The binder covered an exposed β-strand of a type 11 methyltransferase from Nocardia, together with the loop leading into that strand and part of a helix near the target's N-terminus.

Target sequence: MAATDWALKQCRRRNLHILDLGSGTGKLTANLVAIGARVTAVEPDEWMRATLADQYPQVVVKAGSAEAIPLPDNSMDAVLIGQAFHLFDRDRALSEVARVLRPGGTCAALWNQHDTIVPWVSGLHQVVPFLAEDSEEQRLPAHESFTSVEHAGFAQACPCTVTSLTGMIGTHAVVRAVSQREREALLNSVSEYLREAPALRGETFDFPLVTEVFRCTLRV

Starting minibinder, 66 residues: SNYLEIQIGWDEDAGKFRVNFYNRDANGKVLAWVSVVIEDPDLTPDDDPAEVFAQHYPNLKQYLDI

The predicted pose of the binder on its target:
């Protein structure tokens, strides 16, 4: 994945030890394993840790928070944060990231965004307005321990079906927080929109995405 | 064919020059982009962006594969 490669481009070691901070069920973990990195995952939710450990038994999975990372000082080459930085206490989390990183180590926050320049994607956001998220909370803030933040974006495509995309939307926190009746009505509206969208041909189609990365380096 | 678009200017919030690189396809769609800050304490807002760019990015080829 080009975004992960860019995030890690300044790391010079052959055998990178990478912390997946706030790993969830392991979507970013999968990419890190695929490039052959040594991965430690930190996730506060027991169910998510169990799911990740079942799928990636080679990954060290620890209970913890970004505000109190259960790892030694100067132990990680990089800390990557997939879709999770907005949930952290930003200053406390970055202080802990600085503590666990080796000198010159990398911190990066990664986000998969919908490519709303594509008209059917923009139309989907009209059906489901909460998909339009505020990007301000996704940025890494300036922090005294780190260099100035660098920012990159990479066009991606995710093959999906009406069913798989509707299901993905159904996992969103806003969808899980409403009544069963409201959830079913929303997901039916999504399915109907996708089936009727003129640009979508065939059983499978590409969902256009942009992966954004905010990266900084621990000052030496 | 794809092309590289470059923008450079003073970022008031960072107090530094910022360089944006855009890799675009023939239709102008952004395929990838990078926004970086020049870490040079001697630079001021009055410096010429073209001269700053030439000084800090003498080998443009390294940015064609972002």
């Amino acid at each position: 994945m080009a975004a992960t490669d860019w995030a890690l481009k300044q790391c010079r070691r052959r055998n990178l030890h990478i912390l997946d901070l706030g790993s969830g069920t392991g979507k970013l973990t999968a990419n890190l394993v695929a490039i052959g990195a040594r991965v430690t995952a930190v996730e506060p939710d027991e169910w998510m840790r169990a799911t990740l450990a079942d799928q990636y038994p080679q990954v060290v999975v620890k209970a913890g928070s970004a505000e109190a990372i259960p790892l030694p000082d100067n132990s990680m080459d990089a800390v990557l944060i997939g879709q999770a930085f907005h949930l952290f206490d930003r200053d406390r989390a970055l202080s802990e990231v600085a503590r666990v990183l080796r000198p010159g180590g990398t911190c990066a926050a990664l986000w998969n965004q919908h490519d709303t320049i594509v008209p059917w994607v923009s139309g989907l956001h009209q059906v489901v307005p909460f998909l339009a998220e505020d990007s301000e909370e996704q940025r890494l803030p300036a922090h005294e321990s780190f260099t100035s933040v660098e920012h990159a974006g990479f066009a991606q495509a995710c093959p999906c079906t009406v069913t798989s995309l509707t299901g993905m939307i159904g996992t969103h926190a806003v969808v899980r927080a409403v009544s069963q009746r409201e959830r079913e009505a929303l997901l039916n509206s999504v399915s109907e929109y996708l089936r009727e969208a003129p640009a979508l041909r065939g059983e499978t189609f590409d969902f256009p995405l942009v992966t954004e990365v905010f990266r900084c380096t621990l000052r030496v | 064919s794809n092309y590289l678009e470059i923008q450079i200017g003073w970022d008031e919030d960072a107090g530094k020059f910022r360089v944006n690189f855009y890799n675009r396809d023939a239709n102008g769609k952004v395929l990838a982009w990078v926004s970086v800050v020049i870490e040079d304490p001697d630079l001021t807002p009055d410096d010429d962006p073209a001269e700053v760019f030439a000084q800090h990015y003498p080998n443009l080829k390294q940015y064609l594969d972002i």

In the starting design, the binder's third strand paired with the target strand through backbone hydrogen bonds from Leu31, Trp33 and Ser35 to target Ala155, Gly153 and His151, respectively. All structures and effects on binding described here were computed, and are plausible estimates rather than measurements.

In round 1, the replacement Trp33Arg gave a design expected to be a weaker binder than the start, which remained the running best. The tryptophan had lain against target His151, Ala152, Gly153 and Glu212, whereas the arginine variant could not be placed reliably on the target. Glycine leaves the face of a strand open, and a flexible, charged side chain probably covered this patch less well than a flat ring.

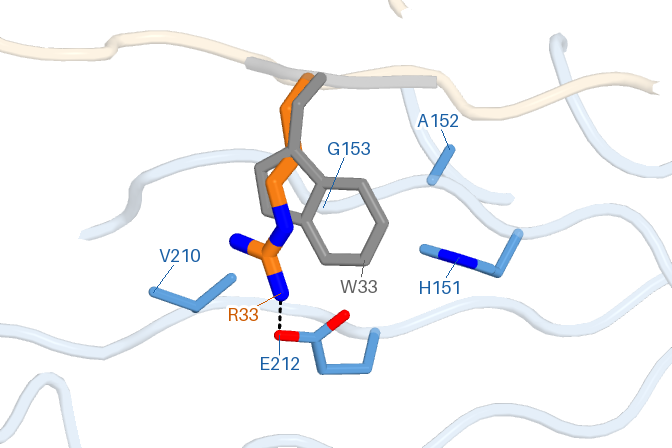
Trp33Arg near target His151, Ala152, Gly153 and Glu212, with the old side chain in gray, the new one in orange and target residues in blue. These views use one predicted model apiece and draw its polar contacts as dashes; the text follows the consensus of the predictions, so the two can differ.

Round 2 tested Val34Met, which made little difference to the calculation and was not kept. Methionine preserved the valine's contact with target Trp6 and also reached Ala152, while binder Val37 gained a backbone hydrogen bond to target Glu150. The site appeared to accept a longer, flexible hydrophobic side chain without rewarding it.

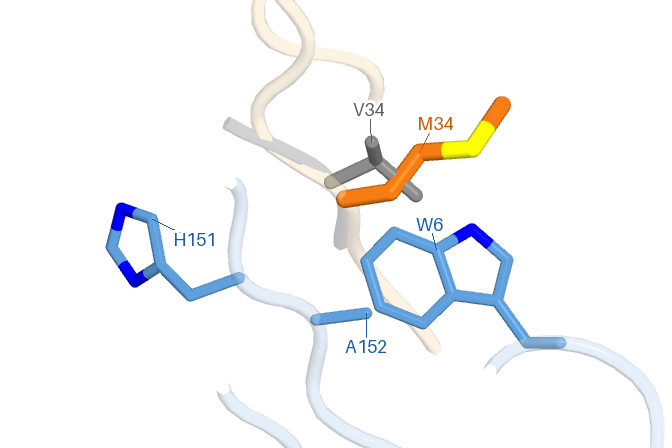
Val34Met beside target Trp6, His151 and Ala152.

Round 3 combined Leu31Gln with Glu39Asp; the calculation favored the pair, and this design became the running best. Gln31 retained the backbone hydrogen bond to target Ala155, while the shorter Asp39 only grazed target Ser148, to which the glutamate had hydrogen-bonded. Binder Ser35 and Val37 lost some packing, but binder Lys16 no longer sat near target Arg219. Relief of that repulsion between positive charges may have helped, although neither replacement could be credited separately.

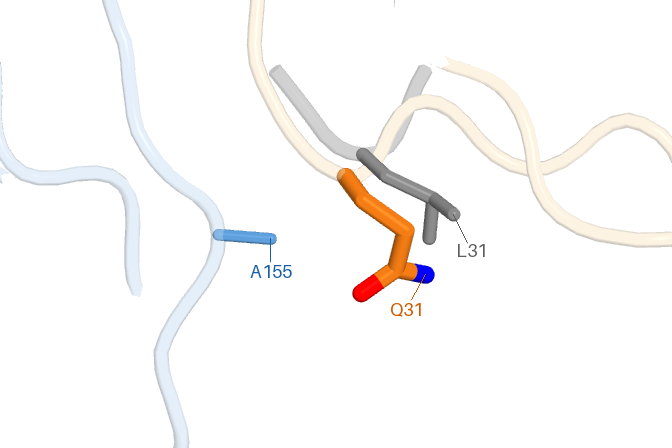
Leu31Gln beside target Ala155.

With Trp33Ile, in round 4, the design was expected to be a much weaker binder than the running best. No dependable model of the complex emerged. Isoleucine is hydrophobic but compact and branched, so hydrophobicity alone seemed unable to substitute for a ring spread across target His151, Ala152 and Gly153.

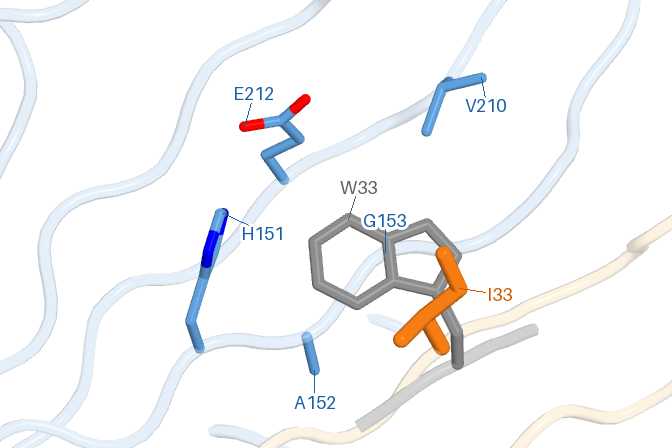
Trp33Ile laid onto the earlier design's pose, near target His151, Ala152, Gly153 and Glu212.

Round 5 introduced Gln31Asp and Ala32Arg, which together were disfavored. Asp31 kept the backbone bond to target Ala155, and Arg32 rested against target Phe154 as the alanine had. The contacts therefore did not explain the decline or show which new charge, if either, caused it.

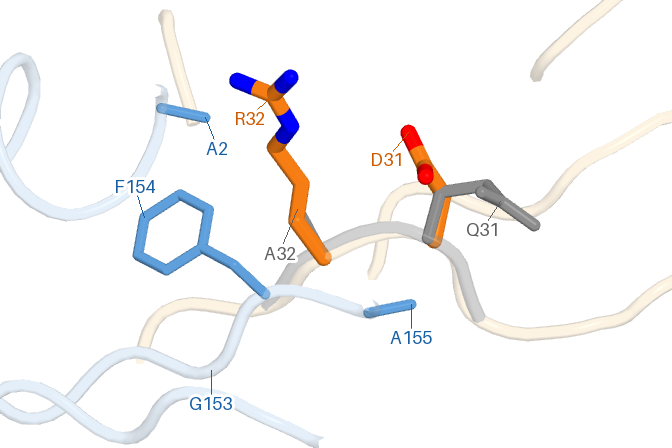
Gln31Asp and Ala32Arg with target Ala2, Gly153, Phe154 and Ala155.

In round 6, Val34Arg and Ser35Asp were strongly disfavored by the calculation. Valine had touched target Trp6 and serine had paired with the backbone of target His151, but the variant's position on the target was uncertain. A charge at a hydrophobic contact could have been responsible, as could aspartate's poor fit to β-strands.

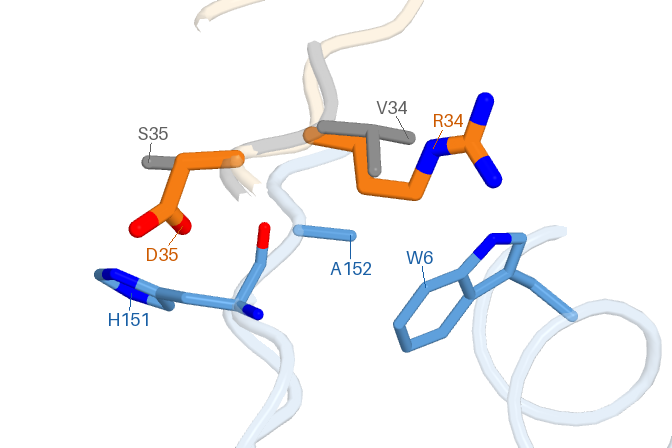
Val34Arg and Ser35Asp superimposed on the earlier design's pose, with target Trp6, His151 and Ala152.

Gln31Arg, in round 7, left predicted binding essentially unchanged, and glutamine was retained. Arginine made the same hydrogen bond to target Ala155. Because that bond used the main chain, the identity of the side chain probably mattered little to it.

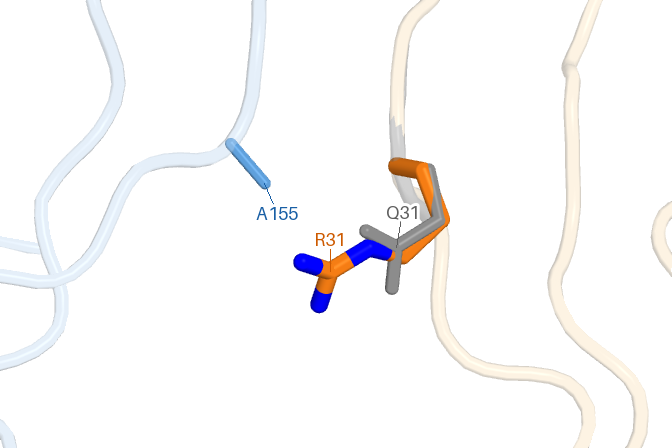
Gln31Arg next to target Ala155.

Round 8 tested Trp33Phe, and the result was expected to be a stronger binder, making it the running best. Phenylalanine gave up the contact with target Glu212 but still covered His151, Ala152 and Gly153 and kept the backbone bond to Gly153. Elsewhere, binder Arg18 hydrogen-bonded to the backbone of target Val149, binder Lys29 formed a salt bridge with target Asp115, and binder Ser35 again packed against target His151. The smaller ring may have preserved the aromatic cover while letting its neighbors settle closer.

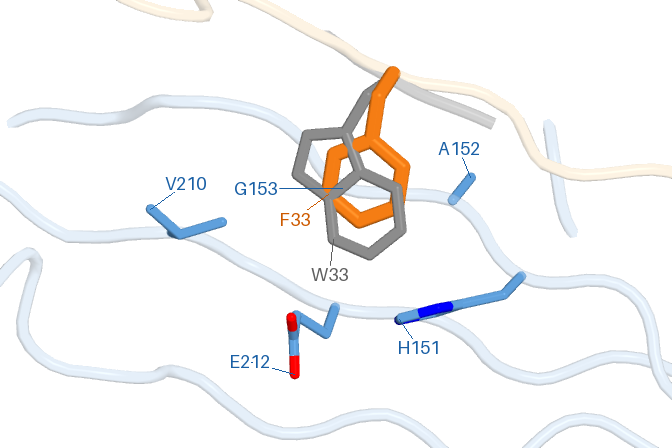
Trp33Phe with target His151, Ala152, Gly153 and Glu212.

Round 9 paired Gln31Arg with Val34Tyr, producing what was expected to be a far weaker binder. Arg31 kept its backbone bond, and Tyr34 touched target Trp6 while adding packing and a hydrogen bond with target Glu150. However, the contacts just gained by binder Arg18, Lys29 and Ser35 disappeared. Since Gln31Arg alone had been neutral in the previous running best, the bulky tyrosine was the likelier cause, perhaps by shifting the binder on the target.

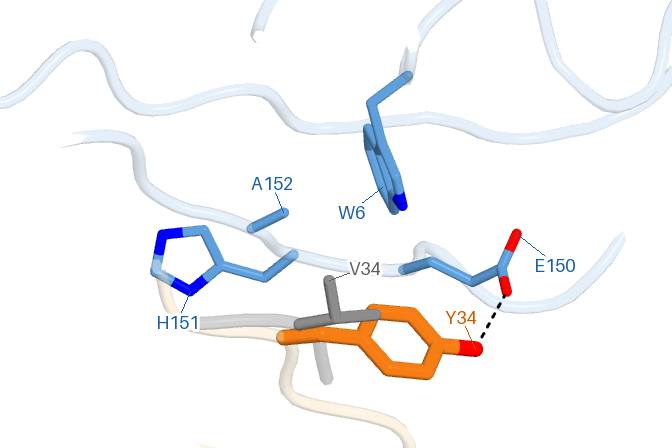
Val34Tyr among target Trp6, Glu150, His151 and Ala152.

In round 10, Pro58Asp was strongly favored by the calculation and was carried forward. Neither residue at this position, in the binder's first helix, made lasting contact with the target. Even so, binder Val34 gained packing against target Ala152, and binder Asp39 and Gln62 formed hydrogen bonds to target Ser148 and Gln10, respectively; binder Arg18, Ser35 and Val37 lost contacts. The effect was presumably indirect: proline constrains the backbone, and its removal may have let the helix sit differently against the target.

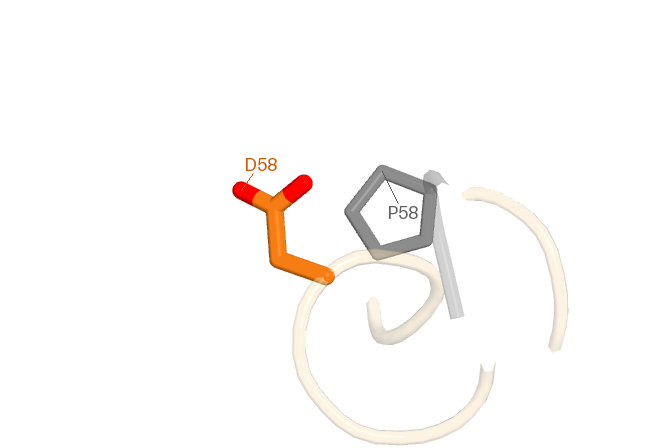
Pro58Asp, with the old binder laid onto the new pose and no target residue near enough to be drawn.

The calculation disfavored Ala32Lys in round 11. Lysine still met target Phe154, but binder Ile66 lost its own contact with that ring, and binder Val34 lost target Ala152. A long, charged side chain may have crowded this hydrophobic spot, a reading consistent with the earlier pair that included Ala32Arg.

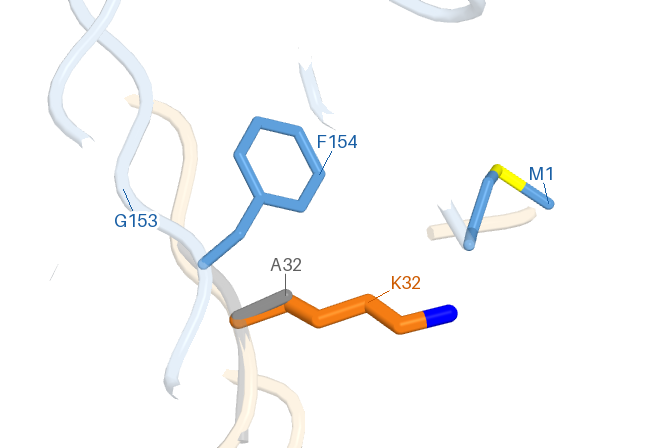
Ala32Lys near target Met1, Gly153 and Phe154.

Round 12 brought Phe33Asn and Gln62Lys, and the design was expected to be a much weaker binder. Asn33 held the backbone bond to target Gly153 but lacked the ring's packing, while Lys62 merely brushed target Gln10 and Glu150 in place of the hydrogen bond to Gln10. Binder Val34, Val36 and Asp39 also lost contacts. Both replacements removed interactions, so their shares of the loss could not be separated.

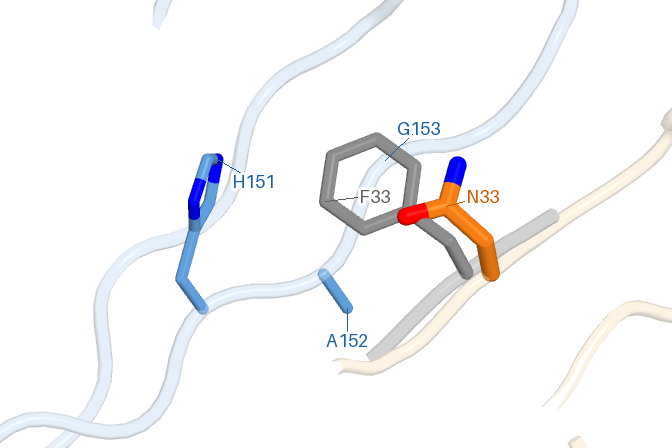
Phe33Asn beside target His151, Ala152 and Gly153.

Val34Ala was disfavored in round 13. Valine had fitted against target Trp6 and Ala152, which alanine scarcely reached. A new hydrogen bond between binder Lys16 and target Ser148 apparently did not make up for the missing hydrophobic contact.

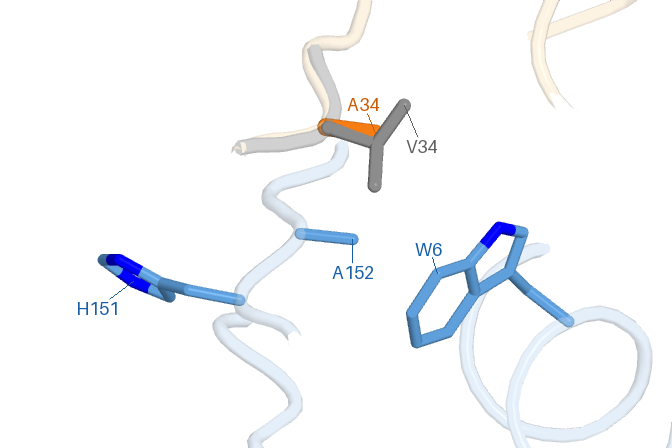
Val34Ala with target Trp6, His151 and Ala152.

In round 14, Ile66Leu came out about level with the running best and was not adopted. Both side chains, at the binder's C-terminus, lay against target Phe154, suggesting that either hydrophobic shape served there. Binder Val34 lost its contact with target Ala152 at no evident cost.

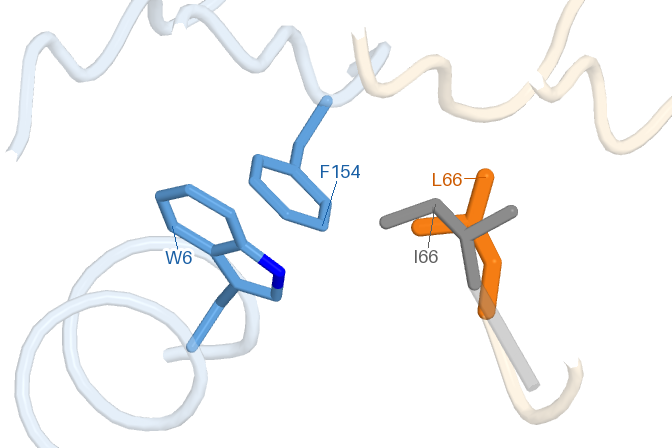
Ile66Leu near target Trp6 and Phe154.

Round 15 tested Ser35Leu, which was expected to give a weaker binder and was set aside. Leucine kept the backbone bond to target His151 and added packing against that residue, while binder Val34 lost target Ala152. The same loss had been harmless in the preceding round, so the contacts offered no clear explanation.

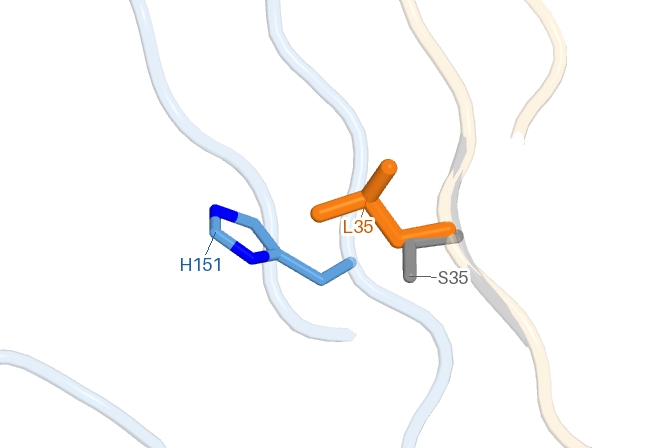
Ser35Leu next to target His151.

The best design overall was the one from round 10, which carried Leu31Gln, Trp33Phe, Glu39Asp and Pro58Asp. It was expected to be a much stronger binder than the start, and its interface was predicted with confidence.

Final sequence: SNYLEIQIGWDEDAGKFRVNFYNRDANGKVQAFVSVVIDDPDLTPDDDPAEVFAQHYDNLKQYLDI

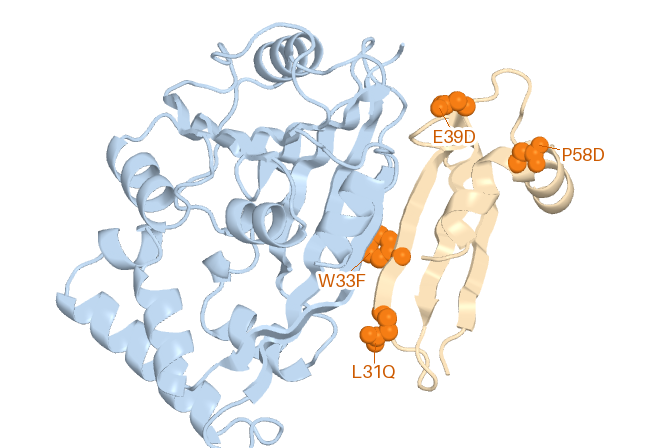
The whole final complex, with the target in pale blue, the binder in pale orange and the side chains that differ from the start as orange spheres.

Taken together, the predictions favored a binder strand whose positions 31, 33 and 35 paired with the backbone of target Ala155, Gly153 and His151. Position 33 called for an aromatic ring, with phenylalanine preferred to tryptophan. Position 34 suited a medium-sized hydrophobic residue, valine or methionine, against target Trp6, while target Phe154 was best served by a small alanine at 32 and isoleucine or leucine at 66. Position 31 accepted glutamine or arginine, serine fared best at 35, and aspartate was much preferred to proline at 58, away from the target.

Around this core, the favored design made hydrogen bonds from binder Asp39, Gln62 and Tyr63 to target Ser148, Gln10 and Glu150, and a salt bridge from binder Asp65 to target Lys9, although none of these was tested alone. The predictions argued against non-aromatic residues at 33, long positive side chains at 32, leucine at 35, and alanine at 34, with less direct evidence against tyrosine or arginine there.